Q: What surface does this nanobody cover? Its target is a lipocalin-like domain-containing protein from Prevotellaceae.

Target: MKYLRLLSWLLCCTVLMFSLASCEEQEPDLTKKEMDTRLLGTWKQINSNISENKKLIFMSNGDIIGYDFPPGGKKRVFYTENNCHLFVFVKGLGIKLSNWTYEHYYKIDGNKLTLWYSLYGMNSNSSDCLIYQKEK

Starting nanobody: QVQLQESGGGLVQAGGSLRLSCAASGTIFSELTMGWYRQAPGKQREWVAGINRFNQTAYADFVKGRFTISRDNAKNTVFLQMNSLKPEDTAVYYCNRIRAPYPYTVGPWGKGTQVTVSS

In silico complex, binder last:
């Protein structure tokens, strides 16, 4: 068990470092990226203190809906690494858009998705997270 | 849990420059995505610029290359270099961490730093 947890941590860290090297100025080639199909579908945030229902929708074509940052983006796509690391890239045409890749670390437990803002947050099970429940 | 202290605002003439600073305290500042926001009187707070842990930056369209966000992780500080200032840039400027996927961050907010640009 100790070595299994260490191996999982090392794999996640290794993939993160390679992803950093590949995140320069270029739109990701989604045909060369992984997709954790457990994410596909609609997720409703359940730990929001905002009255609006917040949803994330992961589509099989790589589109993500409801990921509204940065404001004004044209199209947003996602990919994953090692079933624990989510990347969101703003895909734009024409007018210059930001060179922005945003990332989360996540766990899926049945119909519950937890997103953290850092690897440390995920590994420590920090309450500084977003929690979603799968919609049917 | 993140405490924020903005500084560097002031009164400048149009075309002038200011450099804003934001001291942030927290356990892992280097992993945070940080941003600048502003709020003019009678308007909603709006996002100005962001910087992630890889030093990738993003800006609202109205910035048009006039502002540059940067960070110094050793000092837990985020900066906004503001050049070619216009009267419409007059606002209180706030820093905060960005909590994607949503454009607005719920608090806590610092007191902000006033920027006033005279014509």
């Amino acid at each position: 068990m100790k070595y299994l947890r260490l191996l999982s941590w090392l794999l996640c860290c290794t993939v993160l470092m390679f992803s950093l090297a590949s995140c320069e100025e270029q739109e990701p080639d989604l045909t060369k990226k992984e997709m954790d199909t457990r994410l596909l579908g609609t997720w409703k945030q359940i730990n929001s203190n905002i009255s609006e229902n917040k949803k994330l929708i992961f589509m099989s074509n790589g589109d993500i809906i409801g990921y509204d940052f940065p404001p004004g983006g044209k199209k947003r796509v996602f990919y994953t690494e090692n079933n624990c690391h989510l990347f969101v890239f703003v895909k734009g045409l024409g007018i210059k858009l930001s060179n922005w890749t945003y990332e989360h670390y996540y766990k899926i437990d049945g119909n519950k998705l937890t997103l953290w803002y850092s690897l440390y947050g995920m590994n420590s099970n920090s309450s500084d997270c977003l929690i979603y429940q799968k919609e049917k | 849990q993140v405490q924020l202290q903005e500084s560097g605002g002031g009164l400048v003439q149009a075309g002038g420059s200011l450099r804003l600073s934001c001291a942030a305290s927290g356990t892992i500042f280097s992993e945070l995505t940080m941003g600048w926001y502003r709020q003019a009187p009678g308007k909603q707070r709006e996002w100005v610029a962001g910087i992630n842990r890889f030093n990738q930056t993003a800006y609202a369209d109205f910035v048009k290359g006039r502002f540059t966000i940067s960070r110094d992780n050793a000092k837990n500080t985020v900066f906004l270099q503001m050049n070619s200032l216009k009267p419409e840039d007059t606002a209180v400027y706030y820093c905060n961490r960005i909590r994607a996927p949503y454009p607005y961050t719920v608090g806590p907010w610092g007191k902000g730093t006033q920027v006033t640009v005279s014509s």

A: It covers strands and loops rich in aromatic side chains, with acidic residues alongside. Every structure and outcome here is computed, not measured. Numbering runs sequentially along each chain, without an antibody scheme.

Q: In the binder's CDR3, Y102 hydrogen-bonds to target Q45 and Y132 and rests against K54. What does Y102F do?

A: The prediction is essentially unchanged, so the starting design stays. Phenylalanine touches target K54 and L130 but loses both hydrogen bonds, suggesting that the hydroxyl is dispensable.

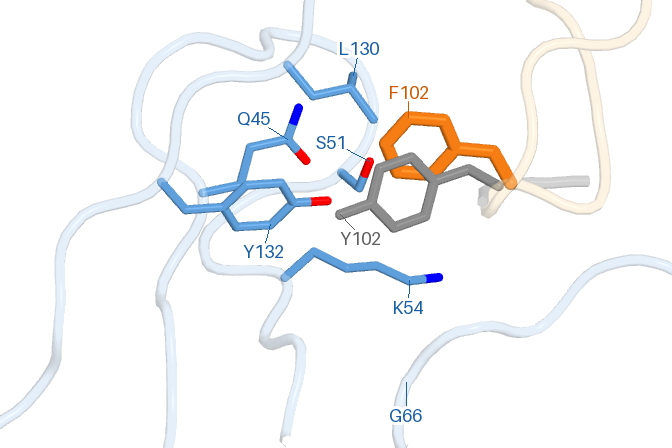
Y102F, with the old side chain gray, the new one orange and target residues, including Q45, K54, L130 and Y132, blue. Here and below, any dashes link polar atoms that lie close in one sampled model; only those that persist from model to model count as bonds in the text.

Q: Binder I98, also in CDR3, lies against target F69. How about I98W?

A: That gives a predicted loss and is dropped. Tryptophan reaches target F69, W100 and Y102, but binder Y102 loses its bond to target Q45. The bulkier ring may disturb how the loop sits.

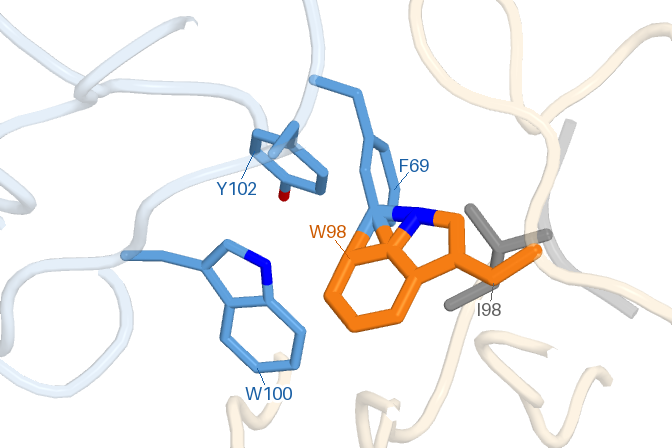
I98W beside target F69, W100 and Y102.

Q: What about A58S+P103F? A58 in CDR2 touches target W100, while P103 in CDR3 grazes target D68, F69 and P71.

A: Neither gain nor loss is predicted, and the pair is set aside. Serine still meets target W100, and phenylalanine rests on target F69 and P71, apparently adding little.

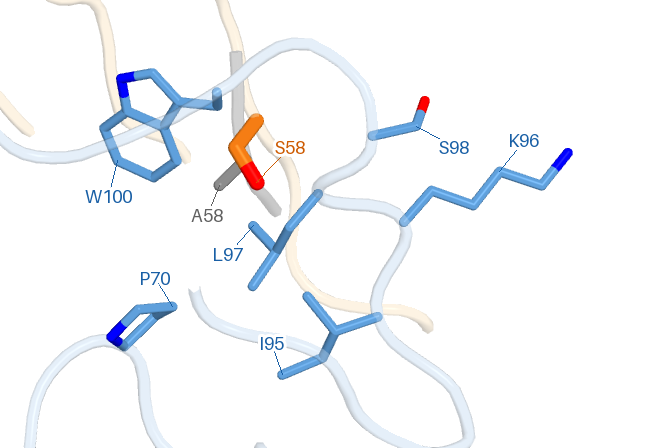
A58S near target P70, S98 and W100.

Q: In CDR1, T33 touches target W100, and in CDR2, F54 touches target E103. What comes of T33A+F54Y?

A: A predicted gain makes this the best design so far, and both changes carry forward. Alanine contacts target W100 and Y102, while the new tyrosine adds a hydrogen bond to target E103. A smaller side chain may let the aromatic patch settle closer, but neither change is tested alone.

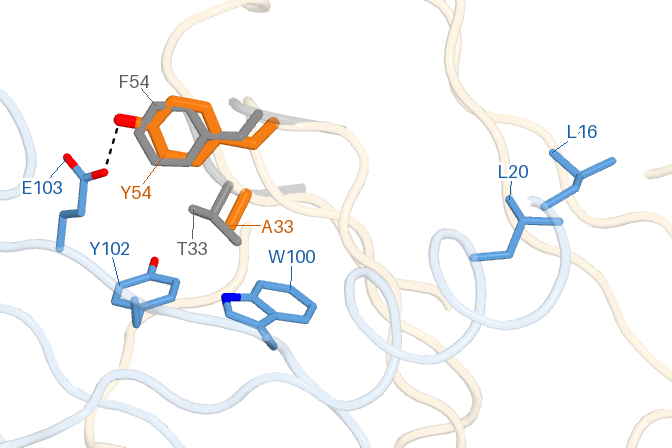
T33A+F54Y with target W100, Y102 and E103.

Q: Binder A100 in CDR3 sits against target Y67, F69 and Y102, and its backbone bonds to Y117. How does A100P fare?

A: It brings a large predicted gain and joins the best design so far. Proline keeps the contacts with target Y67, F69 and Y117. Binder Q56 and T57 now engage target N99, and binder R53 trades its salt bridge to target E103 for contact with Y117. Proline restricts the backbone, so it may hold CDR3 in a shape that fits.

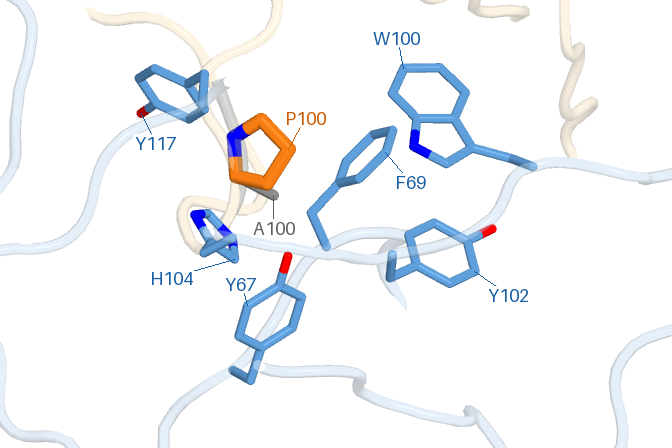
A100P among target Y67, F69, Y102 and Y117.

Q: And A58P, where the binder's alanine touches target W100?

A: The predicted loss is large, so alanine stays. Proline still meets target W100, but neighboring binder T57 loses its backbone bond to target N99. Since serine seems tolerated here, proline's backbone constraint is a likely cause.

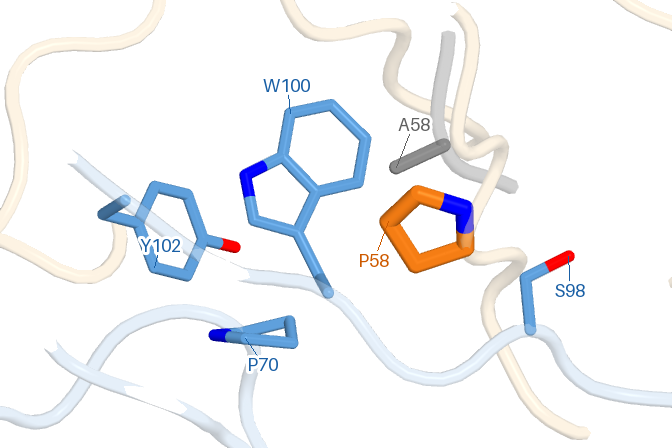
A58P near target P70, S98 and W100.

Q: In CDR3, R97 forms a salt bridge with target D128, and P100 contacts target Y67, F69 and Y117. What happens with R97P+P100V?

A: The design is discarded after a large predicted loss. The salt bridge disappears, valine touches target Y67, F69 and Y102 without the Y117 bond, and the binder shifts. Lost charge pairing, altered loop shape or both could be responsible.

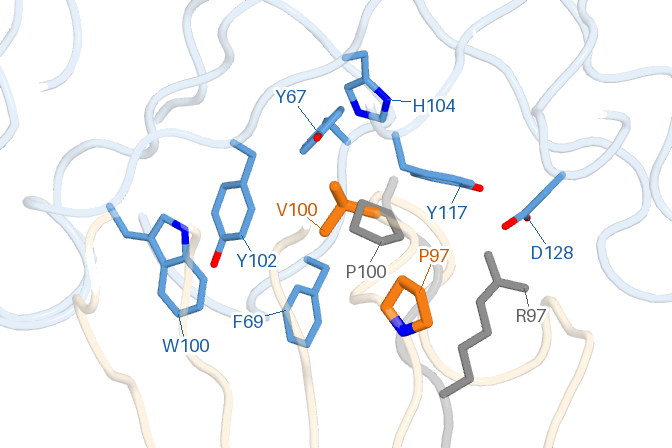
R97P+P100V with target Y67, F69, Y117 and D128.

Q: G50 in CDR2 only brushes target W100. Binder Y102 bonds to target Q45 and lies against I50, K54 and L130. What of G50R+Y102N?

A: It shows a large predicted loss and is not kept. Arginine reaches target W100, asparagine makes only faint contact, and binder framework residue W47 loses target P70 and P71. Crowding by arginine and removal of the aromatic ring are both plausible causes.

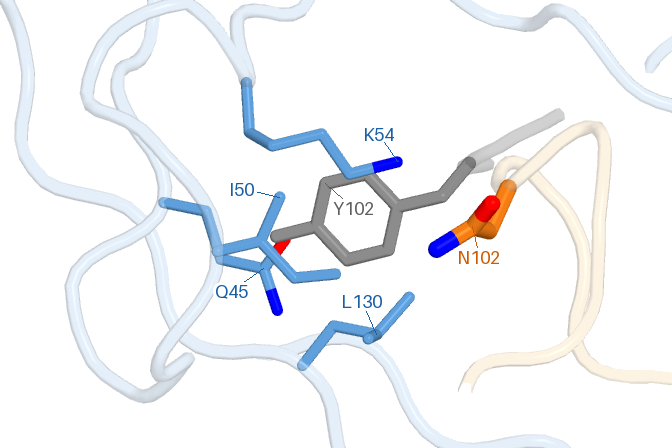
Y102N with target Q45, I50, K54 and L130.

Q: L32 in CDR1 has no lasting target contact, and binder Y54 now only skims target E103. How does L32S+Y54F turn out?

A: A large predicted loss rules it out. Serine stays off the target and phenylalanine rests on target E103, while binder Q56 and T57 lose contacts with target N99. Leucine may support the binder's loops from within, though the pair cannot establish that.

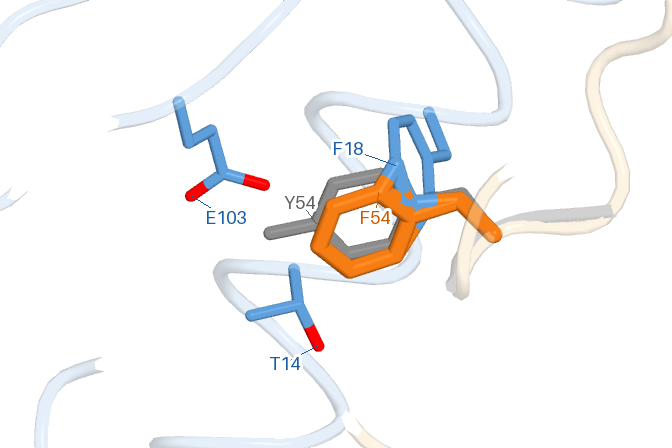
Y54F near target T14, F18 and E103, with the old binder laid onto the new pose.

Q: What about N55G+P103D? N55 in CDR2 makes no regular contact, and binder P103 leans on target D68.

A: Both are dropped, as the predicted loss is large. Glycine finds no partner, and aspartate merely grazes target F69 and P71. Its charge may be repelled by target D68, or glycine may loosen CDR2.

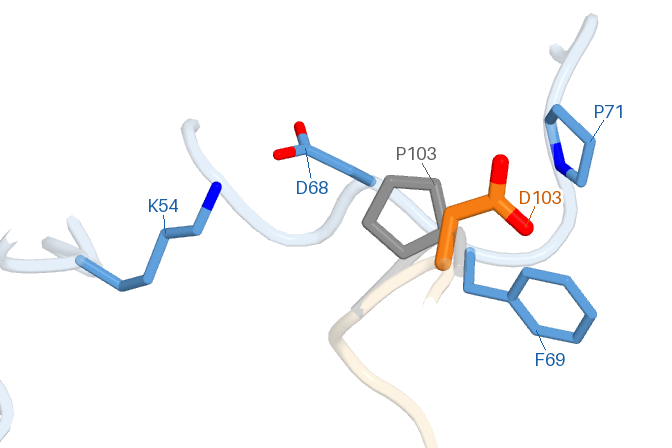
P103D near target K54, D68, F69 and P71.

Q: Binder Q56 touches target N99 and W100 and hydrogen-bonds to the backbone and side chain of T101. What does Q56Y do?

A: It produces a large predicted loss, so glutamine remains. Tyrosine keeps only target W100, and binder T57 loses its bond to target N99. Glutamine's amide can both donate and accept hydrogen bonds, probably in a geometry the ring cannot match.

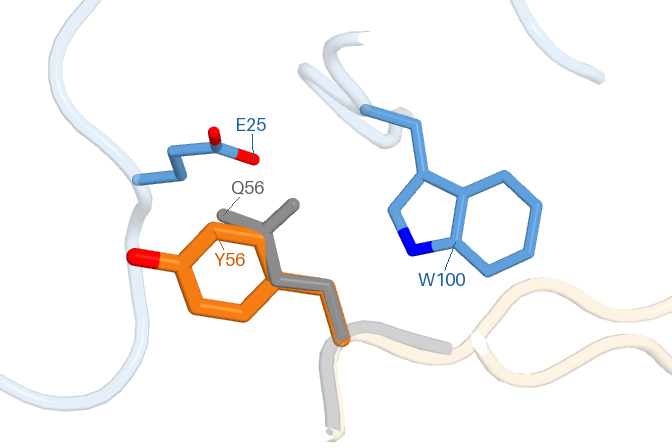
Q56Y with target E25 and W100, the old binder overlaid on the new pose.

Q: V106 in CDR3 touches target I50. And V106K?

A: The prediction holds level, and valine is retained. Lysine just brushes target S51, suggesting that the I50 contact contributes little.

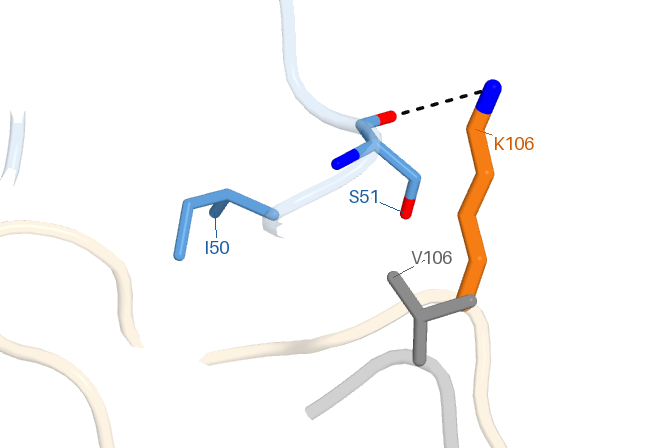
V106K beside target I50 and S51.

Q: How does G50S+Y102M do? Binder G50 is barely in reach of target W100, and binder Y102 contacts target Q45, I50, K54 and L130.

A: The result is a large predicted loss, and neither change is kept. Serine touches target W100 while binder A33 loses it, and methionine retains only target K54. That fits a need for a tiny residue at binder position 50, a ring at 102, or both.

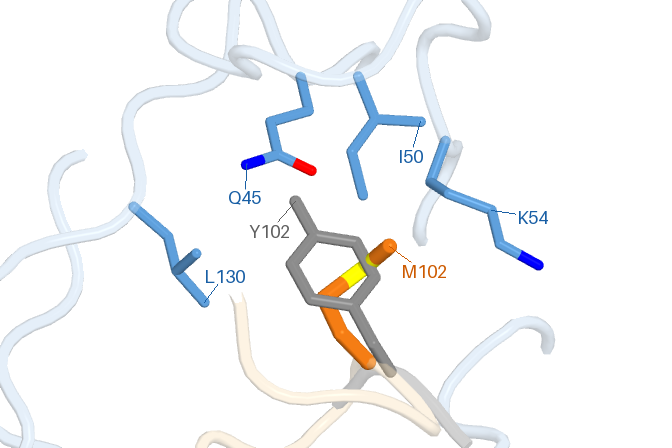
Y102M with target Q45, I50, K54 and L130.

Q: N52 in CDR2 rests against target W100. What follows from N52D?

A: A large predicted loss follows, leaving asparagine in place. Aspartate still touches target W100, so the contacts explain little. Negative charge may be costly to bury beside that ring.

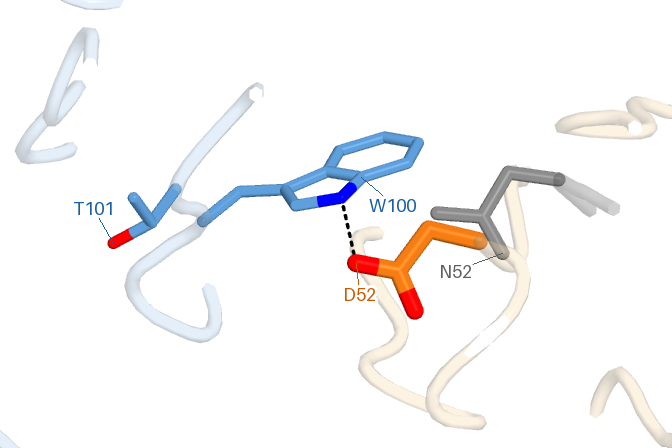
N52D beside target W100 and T101.

Q: And P103S, replacing the binder proline that meets target D68?

A: No real difference is predicted, and proline stays. Serine keeps the same contact, so proline's ring seems unnecessary here.

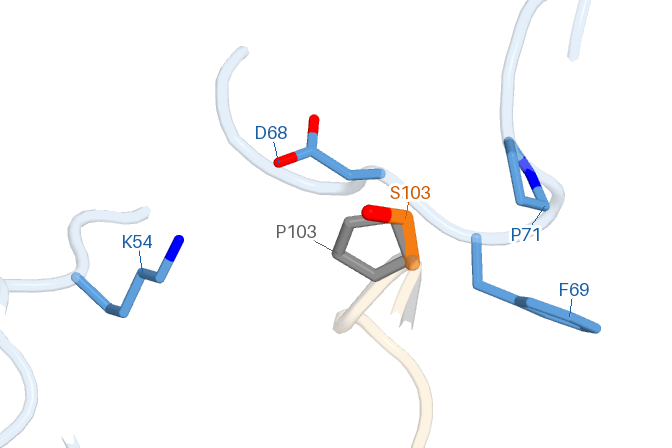
P103S near target K54, D68, F69 and P71.

Q: E31 in CDR1 has no persistent contact in the best design so far. What about E31I?

A: It comes out about even in the predictions and is not adopted. Isoleucine also finds no stable partner, which probably explains the indifference.

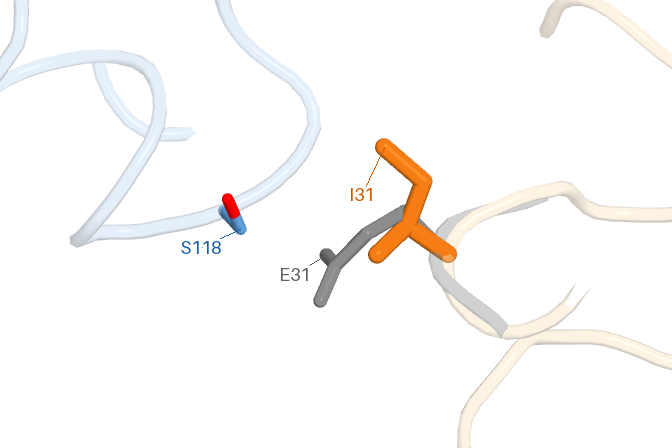
E31I near target S118.

Q: Binder N52 touches target W100, and binder Y54 lightly meets target E103. How does N52Q+Y54L fare?

A: It suffers a large predicted loss and is dropped. Glutamine keeps target W100 and adds a bond to the T101 backbone, but leucine is disengaged and binder I98 loses target W100. The longer amide or the missing ring could be to blame.

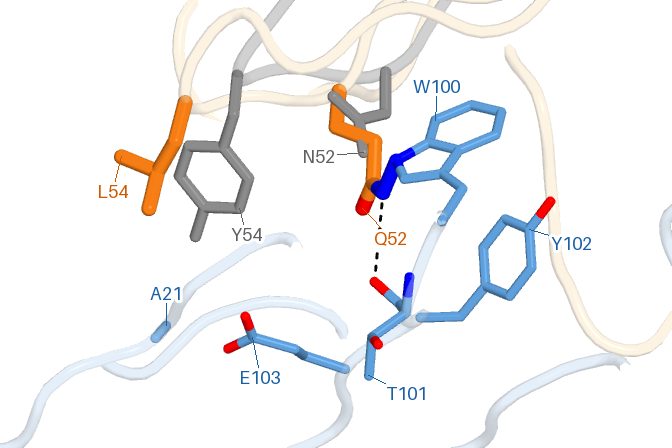
N52Q+Y54L with target W100, T101 and E103.

Q: Which design is best overall?

A: T33A+F54Y+A100P, with a large predicted gain over the start and a confidently modelled interface.

Its sequence: QVQLQESGGGLVQAGGSLRLSCAASGTIFSELAMGWYRQAPGKQREWVAGINRYNQTAYADFVKGRFTISRDNAKNTVFLQMNSLKPEDTAVYYCNRIRPPYPYTVGPWGKGTQVTVSS

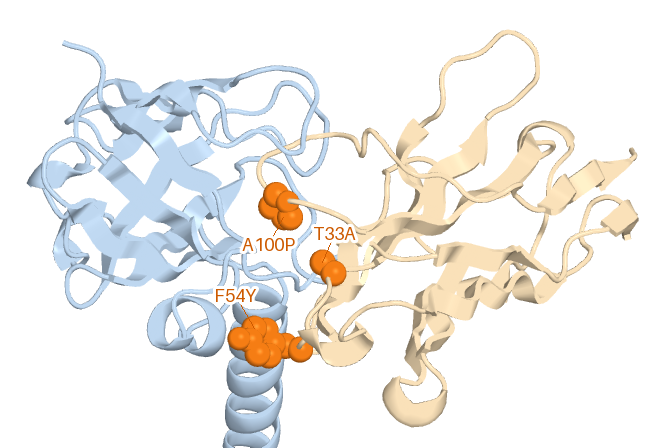
The whole final complex, with the target pale blue, the binder pale orange and the T33A+F54Y+A100P side chains as orange spheres.

Q: What does this target want from a binder?

A: The predictions favor a snug fit to its aromatic patch. Against target Y67 and F69, that means proline at binder position 100, the clearest single gain, and isoleucine over tryptophan at 98. Along target N99 to T101, they favor the neutral amides of binder N52 and Q56, with a small residue other than proline at 58.

Paired changes suggest, less firmly, keeping binder positions 33 and 50 small, 54 and 102 aromatic, 32 hydrophobic and 97 positive opposite target D128. Binder W47, R99 and P101 also carry contacts but are untested.

Binder positions 31, 103 and 106 tolerate some variation. The predictions argue against negative charge at 52 and possibly 103, and against giving up the hydrogen bonds at 56 for an aromatic ring.